The target is bacterioferritin, from bacteria.

Target sequence: MKAKEGVLDILNNVLVSELTAVHQYLLHAALCKHWGYNRLHEHFSHLAQEEVSHSSGLIDHILYLGGAPEIDHLDEVAAGKKVSDLLEADLAFERDDADVLRDGIAHCTKVGDFTTRHRLEEMIVDTEEHIDWFETQLCTIKQVGLERYLAEQIHSEKP

Starting minibinder sequence: MSSRDERREISREILRPALVKSAERFVEELVAVLRELDPGMSDEEARRKAEEFYREFLEILLSQ

The predicted pose of the binder on its target:
């Protein structure tokens, strides 16, 4: 299959973001495990697994369009000294990713690439779900305080 | 094997080494953060912890 104008560049820009997300969520999962917040560790691990799946799907589609996946470029990953720093950085990252996806969907519509648009639409659904989750965590922290929030993150629901 | 199945296999073969190649960057970044959080931690201890976390997560991620 042959890519339409600008589509491979969009896919590779999204791929850079998804690979960066894998490393950022792995870093945040490791920090949460180091601090003993096992519930958060598990959630960040699941987010990293999801981003690996997104990356794999993007590589597959780039190859389908006859392109070359750009796998050697990663953006800087965010790190912080406390959980609220991580959540804020992750929310900002996901919001930026959602903007990239929206721009890509609009371009795919303009050039008539509906199979690429469909894939980007599936990804933006997941991205919006992540944004909702991060916003909820930060809102909960504002309501109950960081220490009470973190106390619930040490264990699963059963002692 | 269909061309879709063959392409998916190639995609996983591309992704795996890409994640392994970037492992050194992850380890160095985690070492830096761990030492910032605990300045008394030696580089050797931070590296050992970072490599252990990376190894654990890589096994999980690539088993997908």
């Amino acid at each position: 299959m042959k890519a339409k104008e600008g589509v491979l560049d969009i896919l590779n820009n999204v791929l850079v973001s998804e690979l960066t997300a894998v490393h950022q969520y792995l870093l945040h999962a490791a920090l949460c495990k180091h601090w003993g917040y096992n519930r958060l560790h598990e959630h960040f691990s699941h987010l990293a697994q999801e981003e690996v799946s997104h990356s794999s799907g993007l590589i597959d589609h780039i190859l389908y369009l006859g392109g070359a996946p750009e796998i050697d470029h990663l953006d800087e990953v965010a790190a912080g000294k406390k959980v609220s720093d991580l959540l804020e950085a992750d929310l900002a990252f996901e919001r930026d990713d959602a903007d990239v996806l929206r721009d890509g969907i609009a371009h795919c519509t303009k050039v008539g690439d509906f199979t690429t648009r469909h894939r980007l639409e599936e990804m933006i659904v997941d991205t919006e779900e992540h944004i909702d989750w991060f916003e909820t965590q930060l809102c909960t922290i504002k309501q109950v305080g960081l220490e009470r929030y973190l106390a619930e993150q040490i264990h699963s629901e059963k002692p | 094997m269909s061309s879709r199945d063959e392409r998916r296999e190639i995609s996983r073969e591309i992704l795996r080494p890409a994640l392994v190649k970037s492992a050194e960057r992850f380890v160095e970044e985690l070492v830096a953060v761990l030492r910032e959080l605990d300045p008394g931690m030696s580089d050797e201890e931070a590296r050992r912890k970072a490599e252990e976390f990376y190894r654990e997560f890589l096994e999980i991620l690539l088993s997908q």

All structures and effects of sequence changes here are computed predictions, not measurements.

The first candidate is I10L, and my guess is that it leaves predicted binding unchanged. Ile10, on the binder's first helix, rests against the target's Leu63, and leucine does the same. This hydrophobic contact appears to accept either shape. The starting design remains the running best.

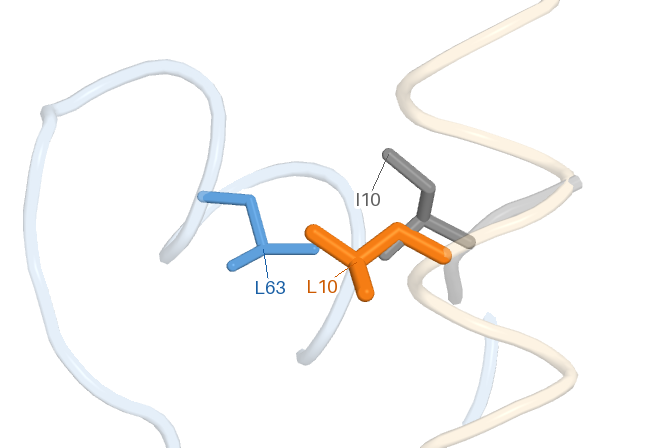
I10L beside target Leu63, with the old side chain in gray, the new one in orange and target residues in blue. Only one of the repeated predictions is pictured each time, with dashes for its possible hydrogen bonds; the text goes by what most predictions agree on, which may be fewer bonds.

Status of L34F+L37A+K49E+I60V: predicted affinity diminished versus the running best. On the first helix, Phe34 keeps target His34 and adds Ala30 and Leu31, but Ala37 gives up most of leucine's contact with target Trp35 and Lys81. On the second, Glu49 gains a hydrogen bond to target His34, while Val60 recedes from target Gln49. Lost packing may outweigh the gains, though no swap is isolated. None is kept.

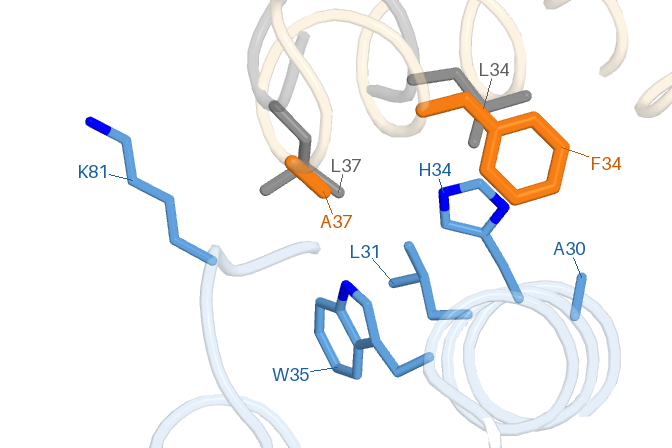
L34F+L37A with target Ala30, Leu31, His34, Trp35 and Lys81.

Quick pass on K21F: seems to hurt predicted binding. Lys21, midway along the first helix, forms a salt bridge with target Asp72. Phenylalanine has no charge to offer and only grazes Asp72 and nearby Leu74, so the lost ion pair is the likely cost. Lys21 stays.

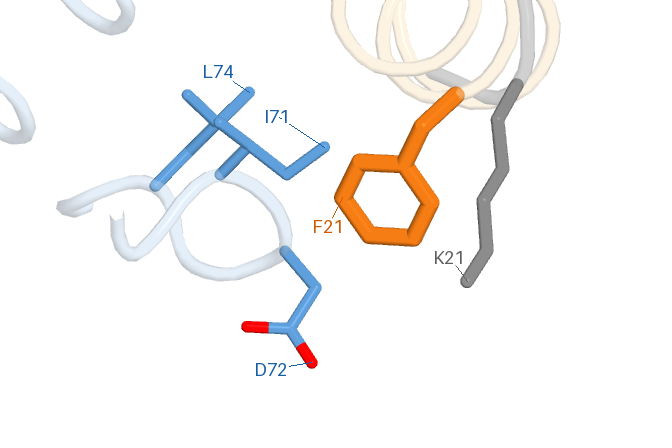
K21F with target Ile71, Asp72 and Leu74.

The R12T+I14V+R25W+F53W variant's modelled engagement with the target likely fades sharply. Binder position 12 has no lasting contact either way. The shorter Val14 loses target Leu63, and Trp25 trades arginine's hydrogen bonds to the target backbone at Leu74 and Asp75 for packing against His23 and Val77. Trp53 covers more target surface, adding Ala29 and His41, but elsewhere the binder loses Lys21's salt bridge and part of Arg7's hold. Extra aromatic surface apparently cannot make up for these losses, and the candidate is dropped.

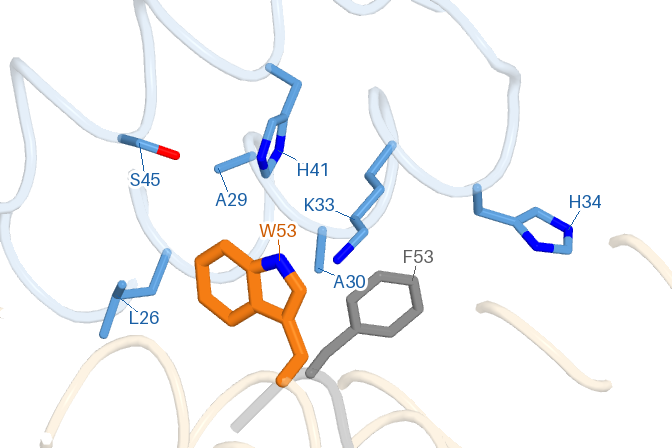
F53W with target Ala29, Ala30, Lys33, His41 and their neighbors.

Engineered into the running best, E29R tightens predicted binding to the target. Glu29, on the first helix, only brushes target Val77. Arginine lies against that loop residue and donates a hydrogen bond to its backbone, probably helped by its longer reach. The binder's Tyr54 also gains a hydrogen bond to target His23, while its Arg25 loses some loop contacts. This candidate becomes the running best.

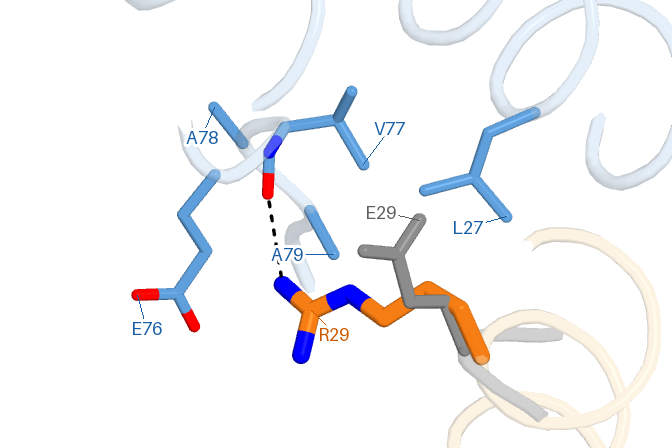
E29R with target Leu27, Glu76, Val77, Ala78 and Ala79.

My guess is that L37Q leaves computed binding about where it is. Leu37, at the end of the first helix, sits against target Trp35 and Lys81. Glutamine instead hydrogen-bonds to the backbone of target Gly80, plausibly an even trade of packing for a polar contact. The running best keeps Leu37.

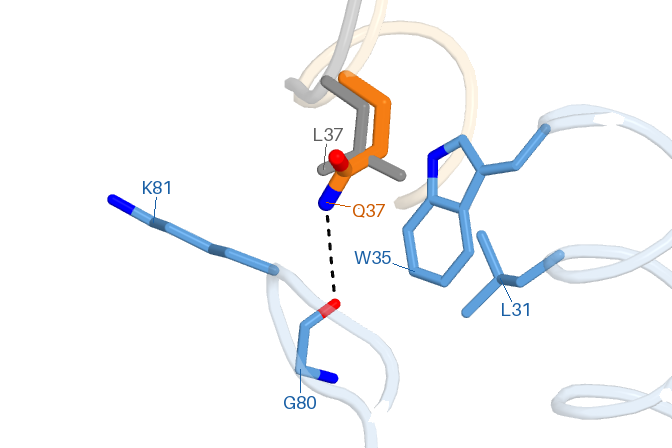
L37Q with target Leu31, Trp35, Gly80 and Lys81.

Status of R7K+I14L+L15K+S22N: predicted affinity greatly diminished versus the running best. All four swaps lie on the first helix. Arg7 holds target Asp60 through a salt bridge and a backbone hydrogen bond and lies along Leu63 and Tyr64, whereas Lys7 makes no stable contact despite its equal charge. Leu14 retains target Leu63 but loses Ile59 and Ile71. Lys15 picks up a salt bridge to target Asp60 and Asn22 adds target Leu74, seemingly too little compensation. The set is discarded.

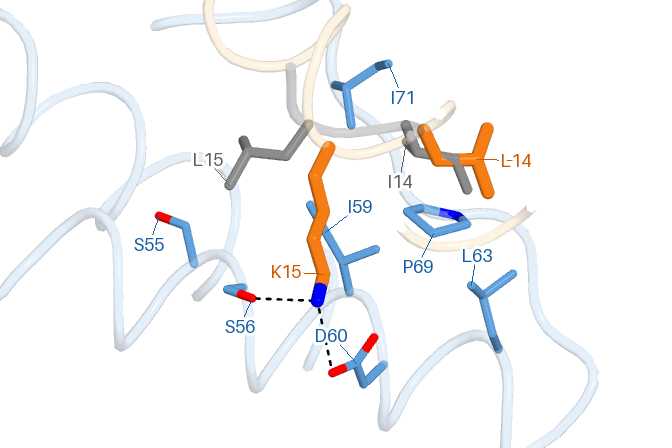
L15K+I14L with target Ser56, Ile59, Asp60, Leu63 and Ile71.

Quick pass on R25I+F26Y+L30M+F53V: seems to hurt modelled binding badly. Tyr26 preserves phenylalanine's contacts with target His23, Leu26 and Leu27, and Met30 adds target Leu31. However, the Ile25 side chain cannot replace arginine's hydrogen bond to the backbone of target Leu74. On the second helix, Val53 reaches only target Ala30, where phenylalanine also spans Leu26, Ala29, Lys33 and His41. I suspect positions 25 and 53, and the running best stands.

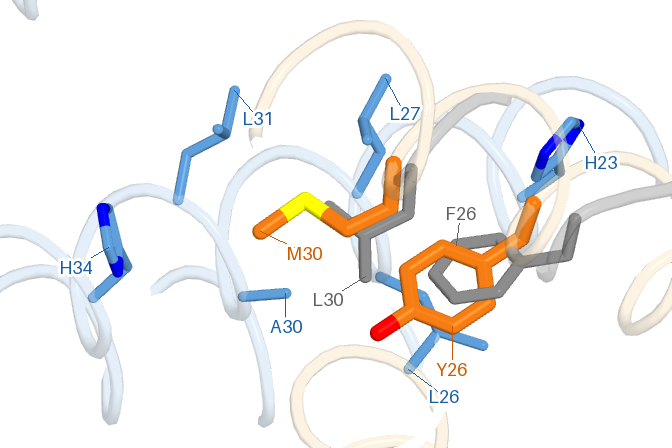
F26Y+L30M with target His23, Leu26, Leu27, Ala30 and Leu31.

The E36D variant's predicted engagement with the target likely remains steady. Glu36, late in the first helix, makes only glancing contact with target Lys81, as does the shorter aspartate. With the charge conserved, there seems little to gain or lose. The swap is not adopted.

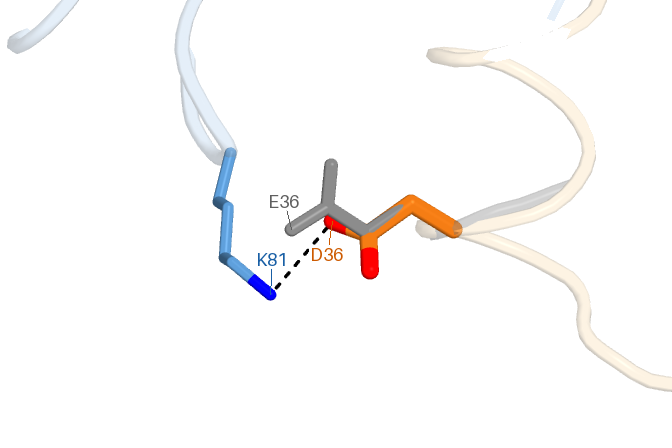
E36D beside target Lys81.

Engineered into the running best, F57L loosens predicted binding considerably. Phe57, on the second helix, spreads across target Val22, Leu26, Ala48 and Val52, while leucine reaches only Leu26. The binder also loses Tyr54's hydrogen bond and Phe53's contact with target Leu26. In this setting, the smaller side chain probably underfills a hydrophobic patch and unsettles its neighbors. The candidate is set aside.

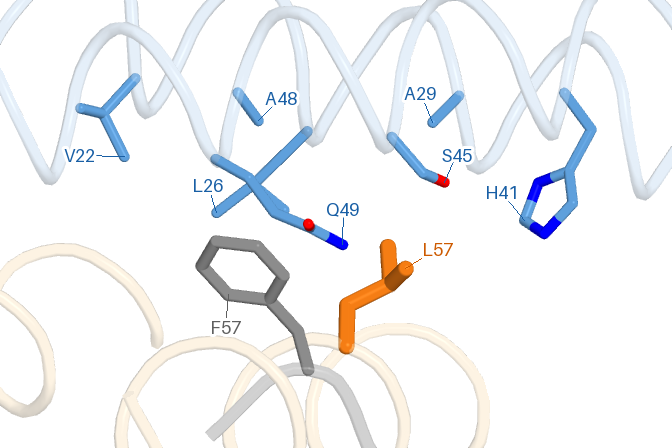
F57L with target Val22, Leu26, Ala48 and surrounding residues.

My guess is that Y54I weakens modelled binding. Tyr54, on the second helix, hydrogen-bonds to target His23 and leans on Leu26. Isoleucine has no hydroxyl and hardly reaches that leucine, and the binder's Phe57 slips away from target Val22 and Val52. Both the length and the polar tip of tyrosine may matter, and it stays.

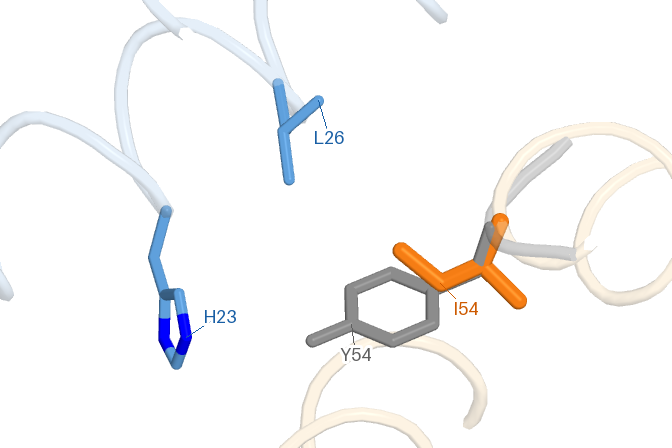
Y54I with target His23 and Leu26.

Status of L62F: predicted affinity improved over the running best. Position 62 lies in the binder's C-terminal loop, where neither residue has a persistent target contact. The binder's Arg25 regains packing against target Leu74, but the contacts do not really explain the improvement. L62F joins E29R in the running best.

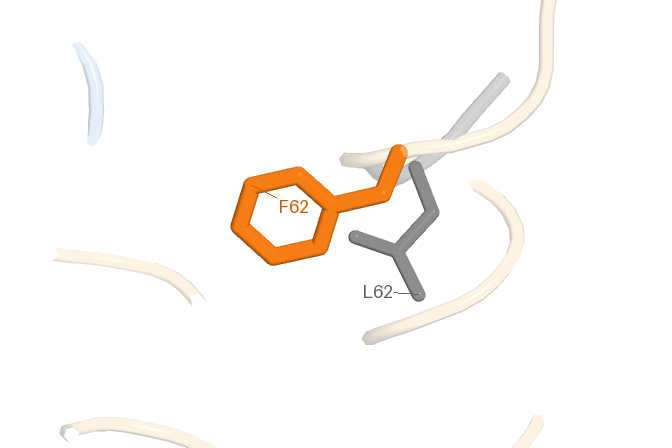
L62F, with no target residue close enough to be drawn.

Quick pass on E36D, now alongside Phe62: seems binding-neutral in the prediction. Here the binder's Glu36 forms a salt bridge with target Lys81, and aspartate preserves it, suggesting that either length of acidic side chain serves. The running best is unchanged.

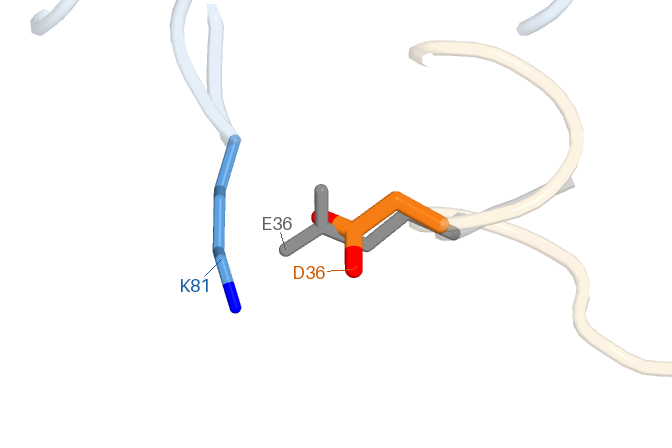
E36D and the target's Lys81.

The V33A variant's computed engagement with the target likely holds steady. Val33, on the first helix, nestles against target Leu31, whereas alanine just skims Leu27 and Leu31. The binder's Arg29 also loses a salt bridge to target Glu76 and its hydrogen bond to Val77. The contacts leave it unclear why this costs so little. Val33 is retained.

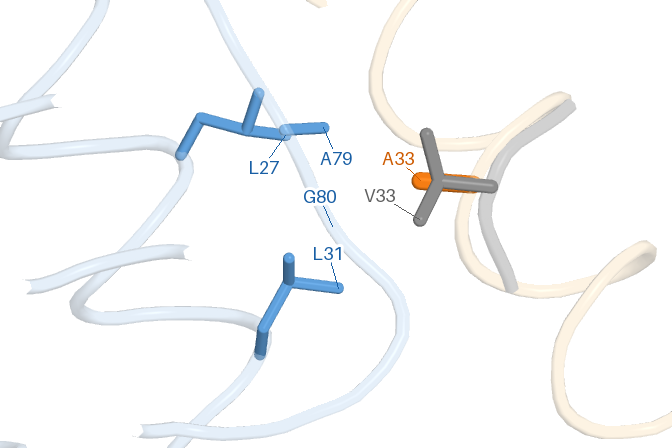
V33A with target Leu27, Leu31, Ala79 and Gly80.

Engineered into the running best that now carries Phe62, F57L again loosens predicted binding by a large margin. Leucine keeps target Leu26 but gives up Val22, Ala48 and Val52, and the binder's Arg25 lets go of target Leu74. A new hydrogen bond from binder Ser22 to target His23 apparently does not offset this. The swap is passed over.

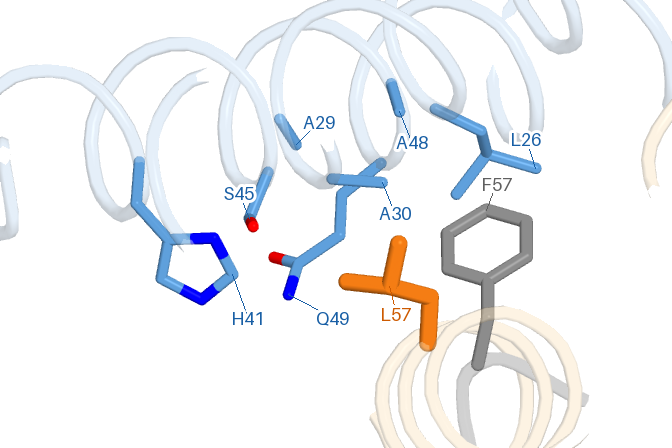
F57L with target Leu26, Ala29, His41, Ala48 and their neighbors.

My guess is that I60T makes no real difference to expected binding. Ile60, late in the second helix, is at the edge of contact with target Gln49, and so is threonine. Such a peripheral position may be indifferent to polarity. Ile60 stays.

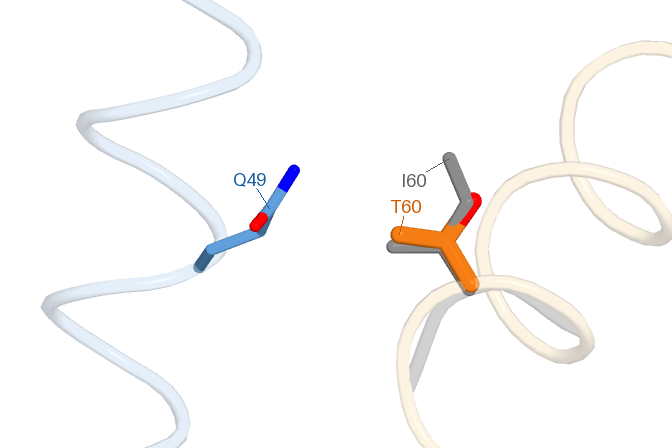
I60T beside target Gln49.

Status of I10L+F57L+L61N+S63P: predicted affinity improved over the running best. Leu10 settles against target Leu63, which Ile10 by now only brushes. Leu57 again reaches just target Leu26, Asn61 keeps target Val52 but loses Gln49, and Pro63, like serine before it, makes no regular contact from the terminal loop. Elsewhere, binder Leu19 and Ile60 gain packing against target Val52 and Gln49, respectively.

Since F57L alone is strongly unfavorable and I10L alone is neutral in the starting design, the effect seems to depend on the combination. The altered C-terminus may let the second helix settle differently, but the contacts do not establish that. All four swaps enter the running best.

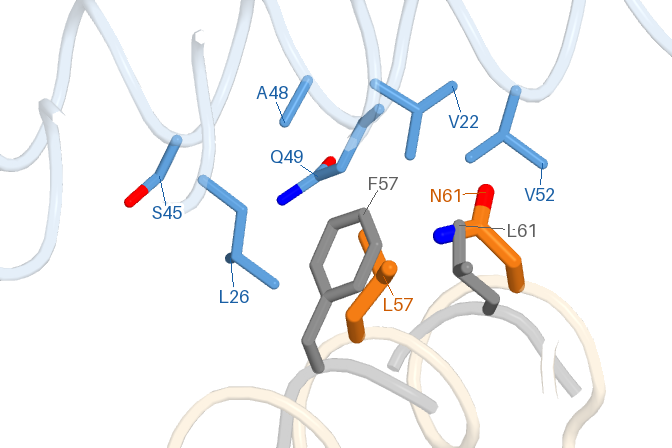
F57L+L61N with target Val22, Leu26, Ala48, Gln49 and Val52.

Quick pass on R7L+I14L+D38E+F53L: seems to hurt predicted binding severely. Leu7 still meets target Leu63 and Tyr64 but cannot pair with Asp60. Leu14 keeps only Ile71 from a target patch that includes Ile59, Leu63 and Pro69, and Leu53 keeps target Ala30 while losing Lys33 and His41. Glu38, in the connecting loop, touches target His34 as aspartate does. Binder Arg4 takes over a salt bridge to Asp60, but those from binder Lys21 and Arg29 disappear. The damage looks widely shared, and nothing is carried forward.

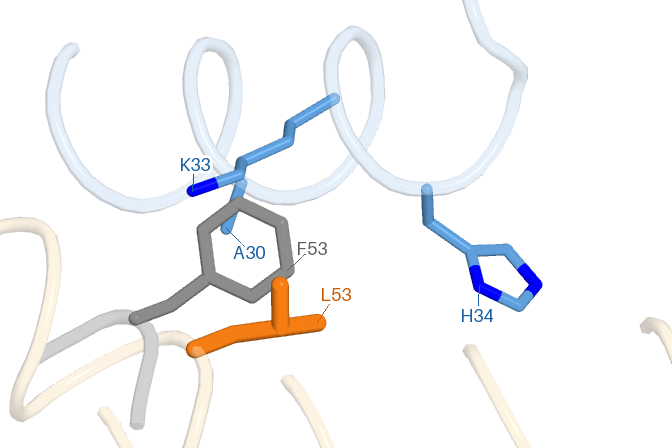
F53L with target Ala30, Lys33 and His34, the old binder laid onto the new pose.

The L10F+S22L+L30F+M41L variant's predicted engagement with the target likely fades steeply. Phe10 keeps target Leu63, Phe30 adds target Leu26, and loop residue 41 loses a faint contact with target His34. Leu22 leaves serine's partner, target His23, for Leu19, Asp72 and Leu74. Meanwhile binder Arg25 moves its hydrogen bond from the backbone of target Leu74 to that of Asp72, and binder Arg29 no longer lies against target Val77. Added bulk may be displacing the first helix. The candidate is not kept.

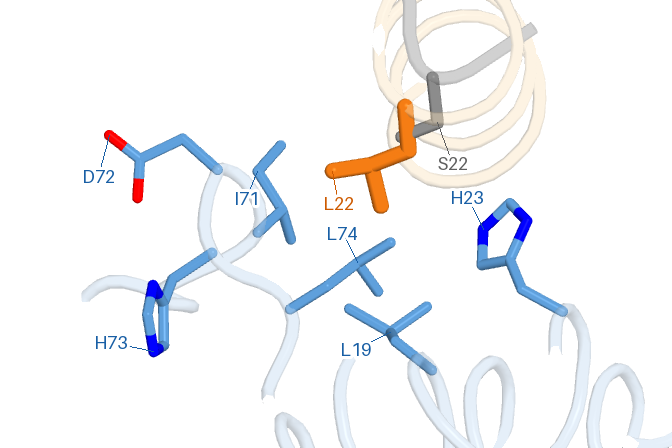
S22L with target Leu19, His23, Asp72 and Leu74.

The overall best design carries I10L+E29R+F57L+L61N+L62F+S63P. It is predicted to bind far better than the starting design, and its interface is modelled with confidence.

Final sequence: MSSRDERRELSREILRPALVKSAERFVERLVAVLRELDPGMSDEEARRKAEEFYRELLEINFPQ

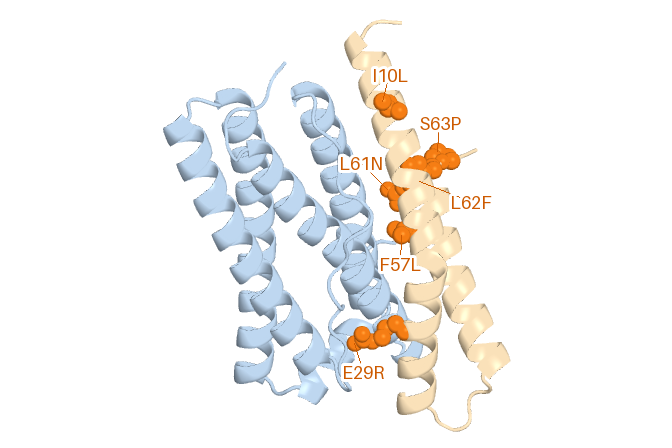
The whole final complex, with the target in pale blue, the binder in pale orange and side chains that differ from the start as orange spheres.

Against this target, the predictions favor a first helix that combines fitted hydrophobic side chains with long, positively charged ones. Binder Lys21 pairs with target Asp72, and binder Arg29 reaches target Glu76 and the Val77 backbone; single swaps support both choices. Grouped swaps suggest keeping Arg7 for target Asp60, Arg25 for the target backbone at Leu74, and the branched Ile14 for the target patch around Ile59 and Ile71. They also point toward a small residue at binder position 22.

On the second helix, the predictions favor Tyr54 for target His23 and Leu26 and, less directly, Phe53 for target Ala30, Lys33 and His41. Position 57 prefers phenylalanine to leucine when changed alone, with leucine favored only in the company of Leu10, Asn61 and Pro63. Phe62 in the terminal loop helps for unclear reasons. Binder positions 10, 33, 36, 37 and 60 tolerate the single swaps tried. The changes to avoid are replacing the basic contact residues with hydrophobic ones, shrinking the second helix's contacting aromatics on their own and, more tentatively, adding bulk along the middle of the first helix.